# A minibinder against an actinomycete KNR4-like protein

The starting design is a 93-residue minibinder that rests two helices against its target, a KNR4-like cell wall assembly/cell proliferation coordinating protein from Actinomycetes (possibly a single domain of it). All structures and binding effects described here come from computation, not measurement.

Target sequence: MDAPRTRGHWLGLDLDALWTDSDWSRESYTEGPPGEALVREVEAQLGVRLPDSYVKLAQVRNGGALARTAFVGDGLGRADDLVEVVALYAIGRTAPHSLLGAFSTWFWREEWGYPDLGVVVADTPSAGHDLVMLDYRHCGPRGEPAVVHVDQDLDYRVLALAPDFATFVRGLVDVHALGDQGVLP

Starting binder: MSKRYKLKITIRYKGKTVENVVEGITLESLLIIMKSLKKKFPSLTKKDIRKIPRQIRLLALKLVEEGIKKGTVIEEAENGNEIIIDIEVEILD

Backbone model:
């Protein structure tokens, strides 16, 4: 039996509020919950172990457009260092924005020149000019990867966002709430 | 977001022109443009072609943000020839 699916059960988050929905976003980013065999196949093809929190999130909703799109990067220590994240990749192979889909990590390495540091897991509004990746360089392929922002416009600058995937997701906020707190100009 | 927009994107290089009309900047629309460029401008390198989606995105965002209907940016190819990118913006909503 899979772990019970309840709002915030493993992260303390209201997971129903994490997502937004459209026909386009479901077709682009979302797949059904991945079974164990699919997760193992994806991991084998990528040569890494995926974060358990990512696999568990995919049991609730496997990829999709985000309602909470703002992340303030702790690595730069500045309030105006905002990363906008619009969608999470599905664990699977059928959605274009899935880990083994048309716009997988291999596409970004070959066509957009991204560095070989791990796995692309989230999209931005730049159409590939910055991306969010799991970074396996320091933990190895079976370790717990940090979540990083990689910015092609800044010569593939790597900015650490969070020490793990769960912390990254918990750090996503409504961009309008940042305006109320004076984080945005 | 709160506005939808259509872009007419014209890329000129060595007297030849590629034109595309897209609704917003998406990965799919940029890939269509890149395929057109590779076909029409076989002398452009992969590095030259990668510059063009970057410039399209930056120019389009500036035009939309500032409410400007038309703009131009000039890139330099590796061989020194100019790549001229013109964008016209039409707000749909």
């Amino acid at each position: 039996m899979d772990a019970p699916r309840t709002r915030g059960h493993w992260l303390g988050l209201d997971l129903d509020a994490l997502w937004t929905d459209s026909d386009w976003s479901r077709e682009s980013y979302t797949e059904g919950p991945p079974g164990e065999a699919l997760v193992r196949e994806v991991e084998a093809q990528l040569g890494v172990r995926l974060p358990d929190s990512y696999v568990k999130l995919a049991q609730v909703r496997n990829g999709g457009a985000l309602a909470r799109t703002a992340f303030v990067g702790d690595g730069l220590g500045r309030a105006d260092d905002l990363v906008e994240v619009v969608a999470l990749y599905a664990i699977g192979r059928t959605a274009p924005h899935s880990l083994l889909g048309a716009f997988s990590t291999w596409f970004w390495r070959e066509e957009w020149g991204y560095p070989d540091l791990g796995v692309v897991v989230a999209d931005t509004p730049s159409a590939g000019h910055d991306l969010v990746m799991l970074d396996y360089r320091h933990c190895g392929p079976r370790g717990e990867p940090a979540v990083v922002h990689v910015d092609q416009d800044l010569d593939y600058r790597v900015l650490a966002l969070a020490p793990d995937f769960a912390t990254f997701v918990r750090g996503l906020v409504d961009v309008h709430a940042l305006g109320d707190q004076g984080v945005l100009p | 977001m709160s506005k939808r927009y259509k872009l007419k994107i014209t890329i000129r290089y060595k007297g030849k022109t590629v034109e595309n009309v897209v609704e917003g900047i998406t990965l799919e629309s940029l890939l269509i443009i890149m395929k057109s460029l590779k076909k029409k401008f076989p002398s452009l390198t992969k590095k030259d072609i990668r510059k063009i989606p970057r410039q399209i995105r930056l120019l389009a965002l500036k035009l939309v943000e500032e409410g400007i209907k038309k703009g131009t940016v000039i890139e330099e190819a590796e061989n020194g020839n100019e790549i001229i990118i013109d964008i016209e913006v039409e707000i749909l909503d």

On binder helix 1, L27, L31 and M34 lie against an aromatic patch formed by target F103, F107, W108 and W112, and K38 pairs with target E111. On helix 2, K46 and R50 meet the target around E110, while R54 and R57 reach target H129 and D153.

Substitutions are always in the binder. Each design is built from, and compared with, the best one so far, called the reference.

## L27Y, L30I and R57F

L27 packs against target F103, W108 and W112, and L30 grazes target A127 and H129. R57 lies on target S126 and H129 and forms a salt bridge with D153. When L27Y, L30I and R57F are introduced, the predicted complex is far weaker, with no reliable pose. Tyrosine may crowd the aromatic patch, and phenylalanine cannot pair with aspartate, but the effects cannot be separated.

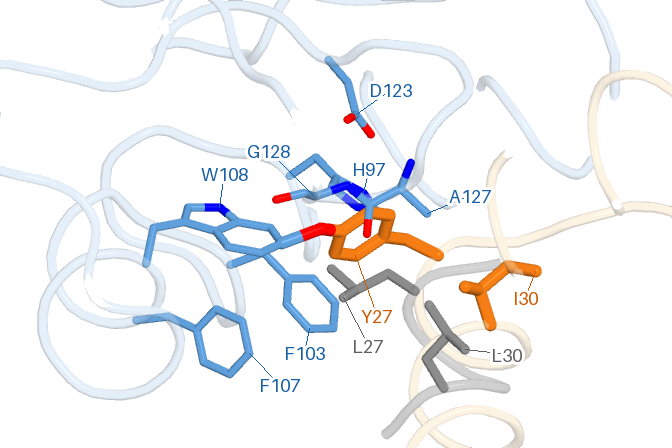
L27Y and L30I near target F103, W108 and A127, with old side chains gray, new ones orange and target residues blue. In every panel, a dashed line is a polar contact in that particular model; the text counts only contacts that most of the models share.

## L27P

As for L27P, which replaces only the leucine touching target F103, W108 and W112, the binder is predicted to bind about as well as before. Proline keeps F103 and W108 and exchanges W112 for target H97 and A127. Binder L30 takes over from L31 on target W112, R50 reaches target G113, and R57 hydrogen-bonds to target H129. A compact nonpolar ring seems an even trade for leucine. The reference is unchanged.

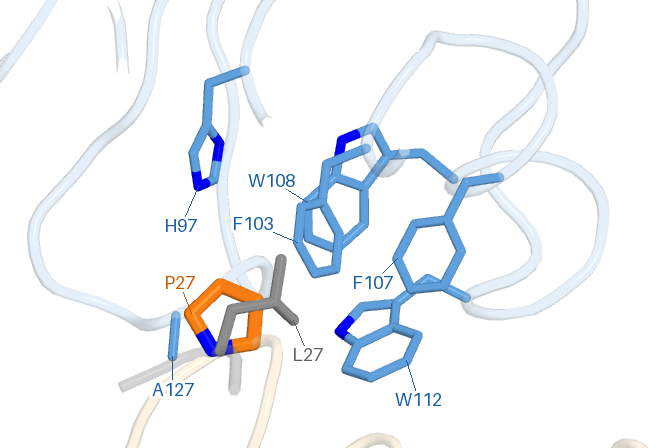
L27P among target H97, F103, W108, W112 and A127.

## L31N, P53N and R54H

L31 sits on target F103, F107 and W112, and P53 only brushes target H129. R54 packs against and hydrogen-bonds with target H129 and Q152, and pairs with D153. With L31N, P53N and R54H in place, modelled engagement is far worse than for the reference, and the placement is uncertain. Burying a polar amide among aromatic rings and giving up arginine's charge could both contribute.

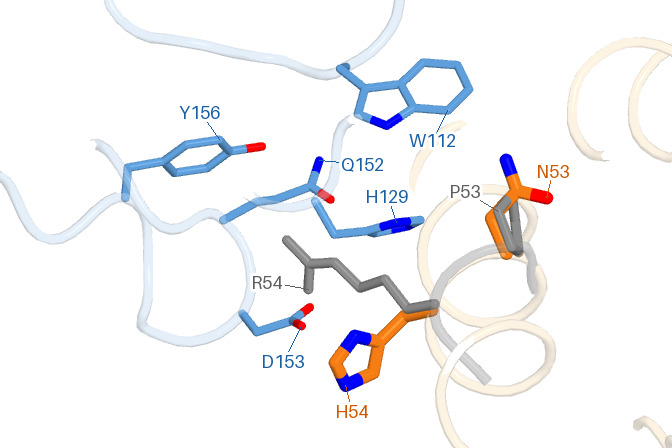
R54H and P53N near target W112, H129, Q152 and D153, laid onto the earlier design's pose.

## L27R

When L27R puts arginine in place of the leucine against target F103, W108 and W112, the computed complex is far weaker. No dependable pose emerges. Since proline is tolerated here, the likely difficulty is fitting a long, charged side chain into a largely nonpolar site.

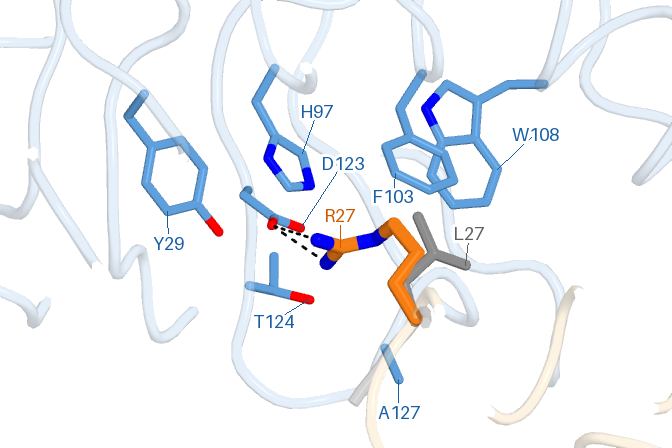
L27R near target H97, F103, W108 and D123.

## E28D, L30Q and R57T

E28 lightly touches target H97 and F103, and L30 skims target A127 and H129. R57 contacts target S126, H129 and D153. As for E28D, L30Q and R57T together, the binder is expected to bind worse, and its position is unresolved. Threonine lacks the reach and charge for the D153 salt bridge, though either of the other substitutions could also be responsible.

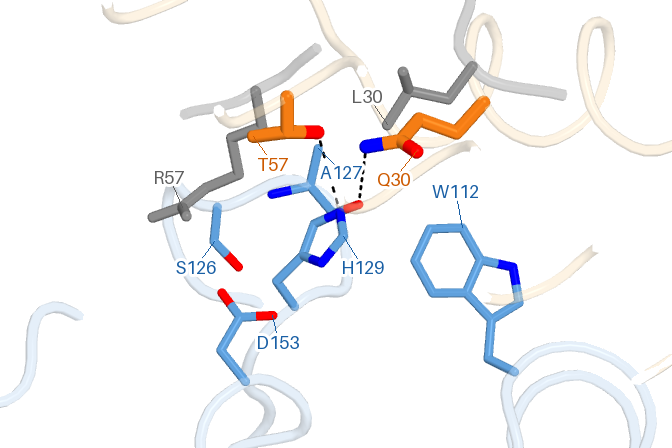
R57T and L30Q near target W112, S126, H129 and D153.

## R50K

R50 hydrogen-bonds to the backbone of target E110 and E111 and lies against W112. With R50K in place, the target is predicted to be engaged far worse than by the reference, without a trustworthy pose. The charge is unchanged, so shape probably matters: arginine's flat guanidinium can span neighboring carbonyls in a way that lysine's single amine does poorly.

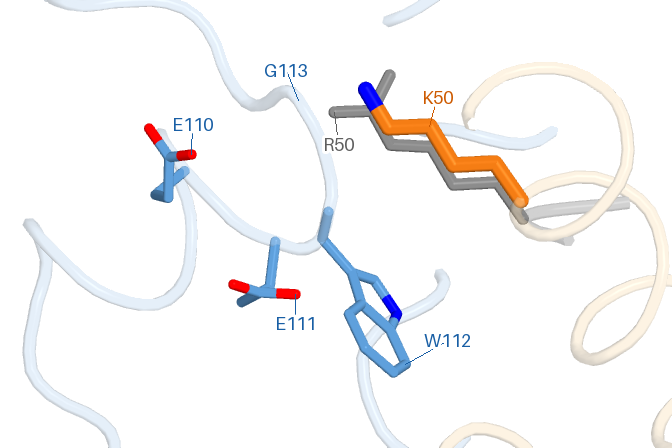
R50K beside target E110, E111, W112 and G113, laid onto the earlier design's pose.

## R54Y

R54 contacts target H129 and Q152 and forms a salt bridge with D153. When R54Y is introduced, the modelled complex is far weaker and cannot be placed with confidence. Like the histidine tried earlier, tyrosine replaces a flexible, positive side chain with a rigid ring, which probably forfeits the pairing with D153.

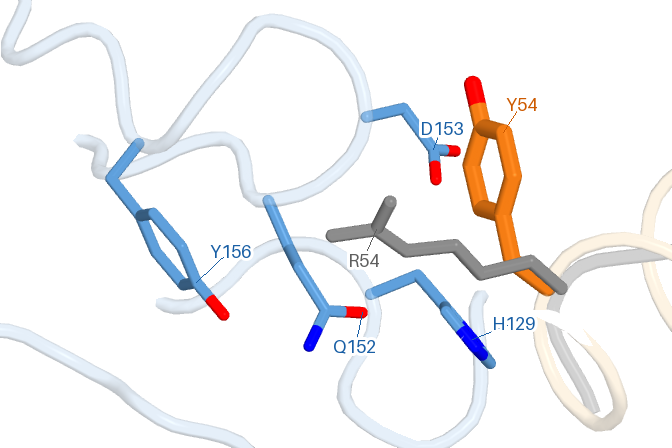
R54Y near target H129, Q152, D153 and Y156, laid onto the earlier design's pose.

## K38R

K38, on helix 1, forms a salt bridge with target E111. As for K38R, the binder ends up with better predicted binding, and this design becomes the reference. Arginine keeps the bridge and may meet the carboxylate with better reach or geometry. Binder R50 gains target G113 but loses its hydrogen bond to the E111 backbone, and binder R54 loses its backbone hydrogen bond to target H129, so the contacts alone do not explain the gain.

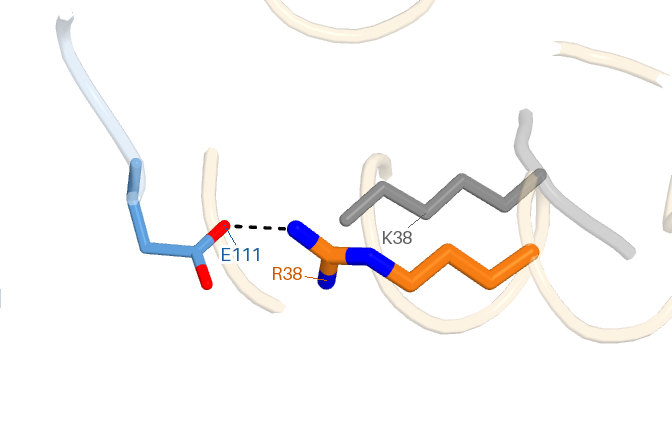
K38R beside target E111.

## L30H

L30 makes only glancing contact with target W112, A127 and H129. With L30H in place, computed engagement is worse than for the reference. Histidine packs against W112 and H129 and hydrogen-bonds to the latter, but binder L31 loses target W112 and binder K46 loses its salt bridge to target E110. The local gain seems to cost more elsewhere.

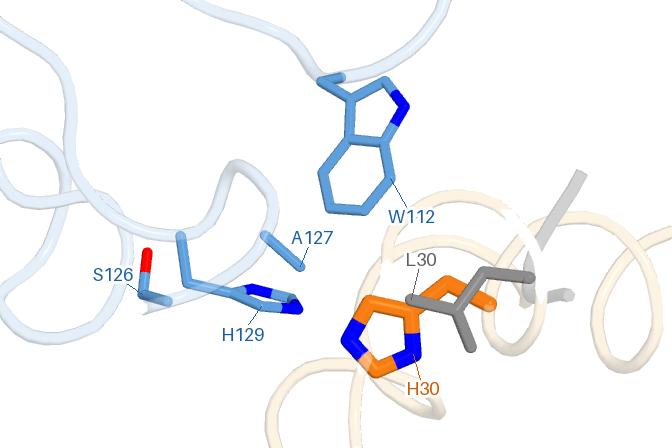
L30H near target W112, S126, A127 and H129.

## R38N

When R38N replaces the arginine paired with target E111, the predicted complex is weaker, and its pose is in doubt. Asparagine is short and neutral, so loss of the salt bridge is the likely cause. R38 stays.

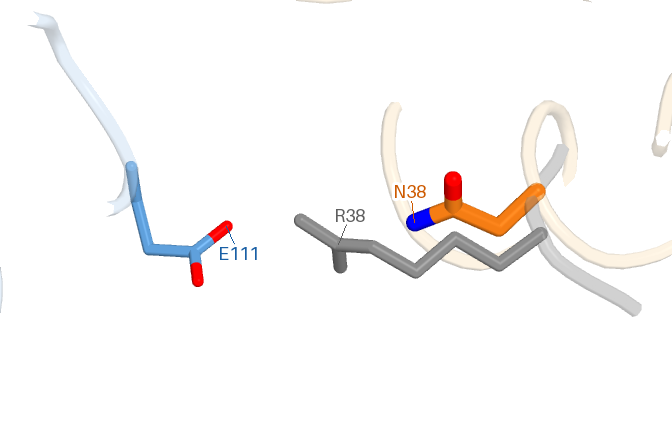
R38N and target E111.

## L7I

L7 lies in the binder's first strand and has no consistent contact with the target. As for L7I, the binder is expected to bind worse. Isoleucine makes no lasting contact either, so the interface offers no explanation, and the reference keeps leucine.

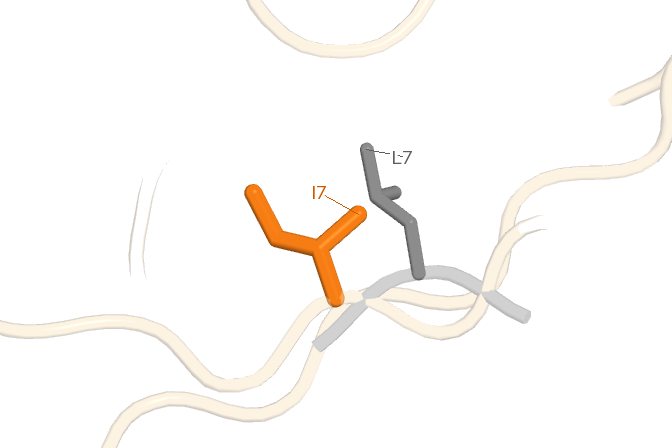
L7I, with no target residue close enough to be drawn.

## L27P, L30H and L31V

L27 and L31 together cover target F103, F107, W108 and W112, while L30 grazes target W112, A127 and H129. With L27P, L30H and L31V in place, modelled engagement falls far below that of the reference, and no reliable pose is found. H30 is already unfavorable alone, and replacing three leucines at once may remove too much nonpolar surface. This result says little about valine by itself.

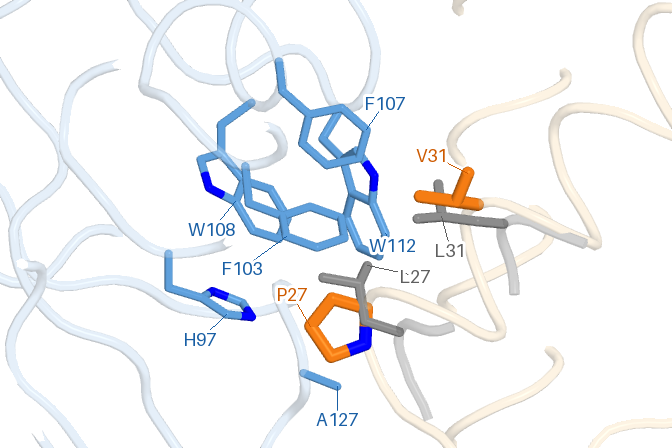
L27P and L31V against target F103, F107, W108 and W112.

## L7Q, L27P and P53L

L7 is away from the interface, L27 packs against target F103, W108 and W112, and P53 brushes target H129. When L7Q, L27P and P53L are introduced, the predicted complex is far tighter. All three carry forward in the new reference.

Q7 makes no consistent target contact. P27 settles against target H97, F103, W108 and A127, and L53 packs on target W112. Binder E28 now hydrogen-bonds to target H97 and lies against F103, and M34 reaches target E111. Binder L31 loses target W112, and R50 loses G113.

L53 plausibly covers the tryptophan that positions 27 and 31 leave, and removing a proline may steady helix 2. However, L27P was neutral on the starting design and the other two are untested alone, so no single substitution can take the credit.

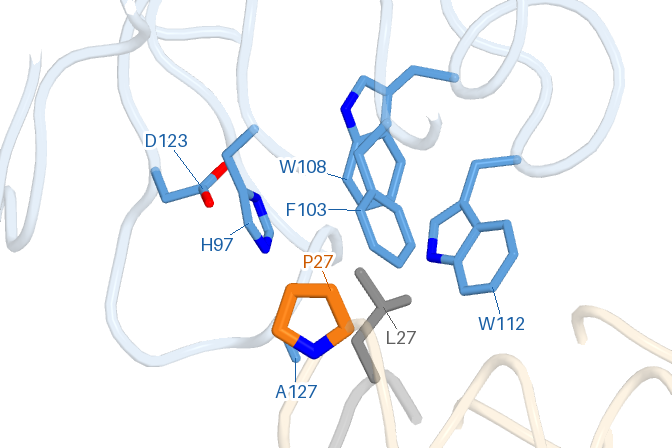
L27P among target H97, F103, W108, W112 and A127.

## R38A, K46E and R50K

R38 pairs with target E111, and K46 binds both the side chain and backbone of target E110. R50 hydrogen-bonds to the backbone of both glutamates and rests on target W112. As for R38A, K46E and R50K, the binder ends up with far worse predicted binding and no settled pose. Both salt bridges are presumably lost, and E46 brings a negative charge toward an acidic surface. R50K is very damaging alone, so the share of the other two is unknown.

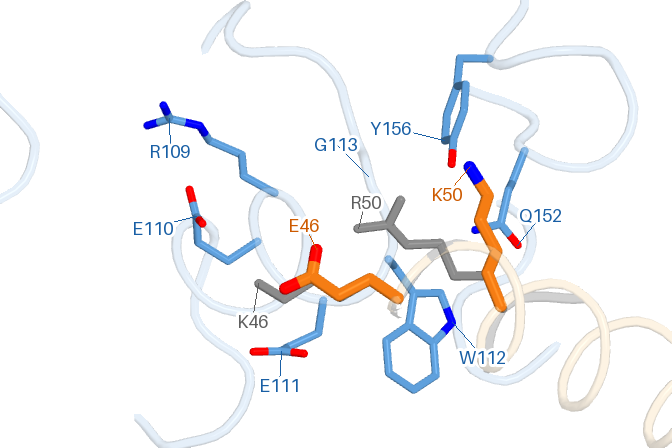
R50K and K46E near target E110, E111 and W112, laid onto the earlier design's pose.

## L30H alongside P27 and L53

In the current reference, L30 packs against target W112. With L30H in place, computed engagement is worse than for the reference. Histidine still touches W112, while binder E28 adds packing on target H97 and M34 on target F107. These contacts do not account for the decline, but two losses in different backgrounds suggest that leucine suits this spot better than a polar ring.

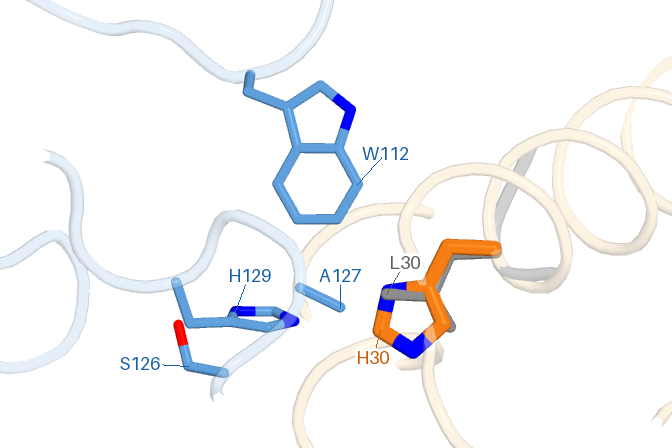
L30H beside target W112, S126, A127 and H129.

## L31V

L31 now rests on target F103 and F107. When L31V is introduced, the modelled complex is tighter, and this design becomes the reference. Valine touches the same two rings. A smaller nonpolar side chain may fit better now that L30 and L53 cover target W112. The earlier, much weaker design containing V31 had neither of those leucines.

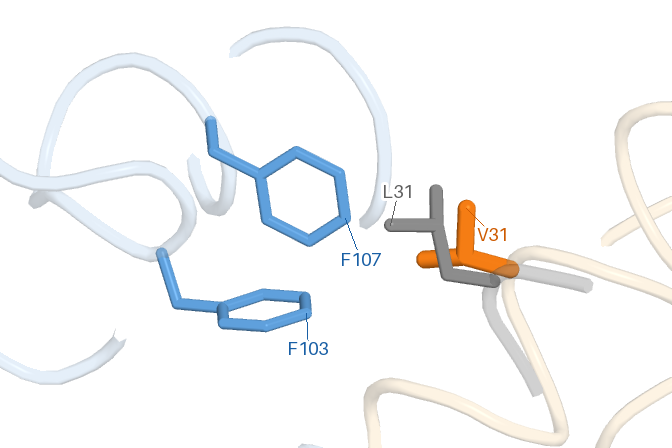
L31V against target F103 and F107.

## R38L

R38 still forms its salt bridge with target E111. With R38L in place, the target is predicted to be engaged worse than by the reference. Leucine makes no lasting target contact. Together with the asparagine result, this points to a need for a long, positive side chain, and R38 is retained.

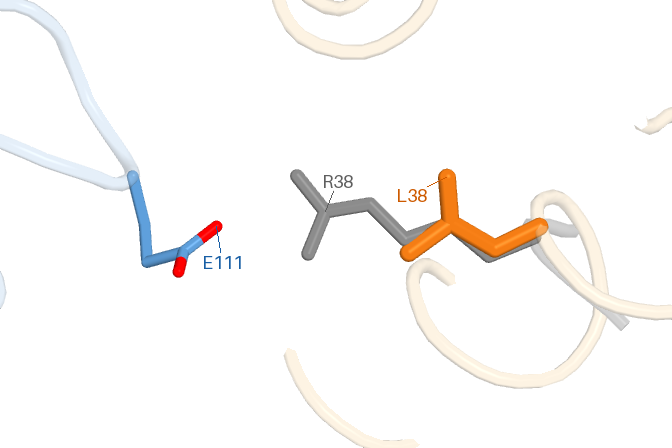
R38L and target E111.

## The final design

The best design carries L7Q, L27P, L31V, K38R and P53L. It is predicted to bind far better than the starting design, with a confidently modelled interface.

Final binder: MSKRYKQKITIRYKGKTVENVVEGITPESLVIIMKSLRKKFPSLTKKDIRKILRQIRLLALKLVEEGIKKGTVIEEAENGNEIIIDIEVEILD

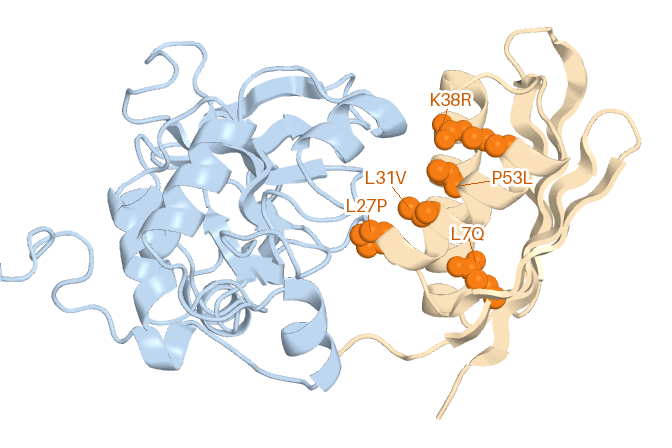
The whole final complex, with the target pale blue, the binder pale orange and side chains that differ from the start as orange spheres.

## What this target wants from a binder

The predictions favor modestly sized nonpolar side chains over the target's aromatic patch. Binder P27 fits among target H97, F103, W108 and A127, V31 meets target F103 and F107, and L30 and L53 cover target W112. At the edge, binder E28 hydrogen-bonds to target H97. These choices appear interdependent, since P27 and V31 occur in both the best design and a very poor one.

Around that patch, the predictions favor long, positive side chains: binder R38 for target E111, K46 for target E110, R50 for the backbone of both, and R54 and R57 for target H129 and D153. Single substitutions support arginine at 38, 50 and 54, while the case for K46 and R57 rests on contacts and combined changes.

They disfavor arginine at binder position 27, histidine at 30, neutral residues at 38 and tyrosine at 54. Even conservative swaps need checking, as R50K and the distant L7I both weaken predicted binding.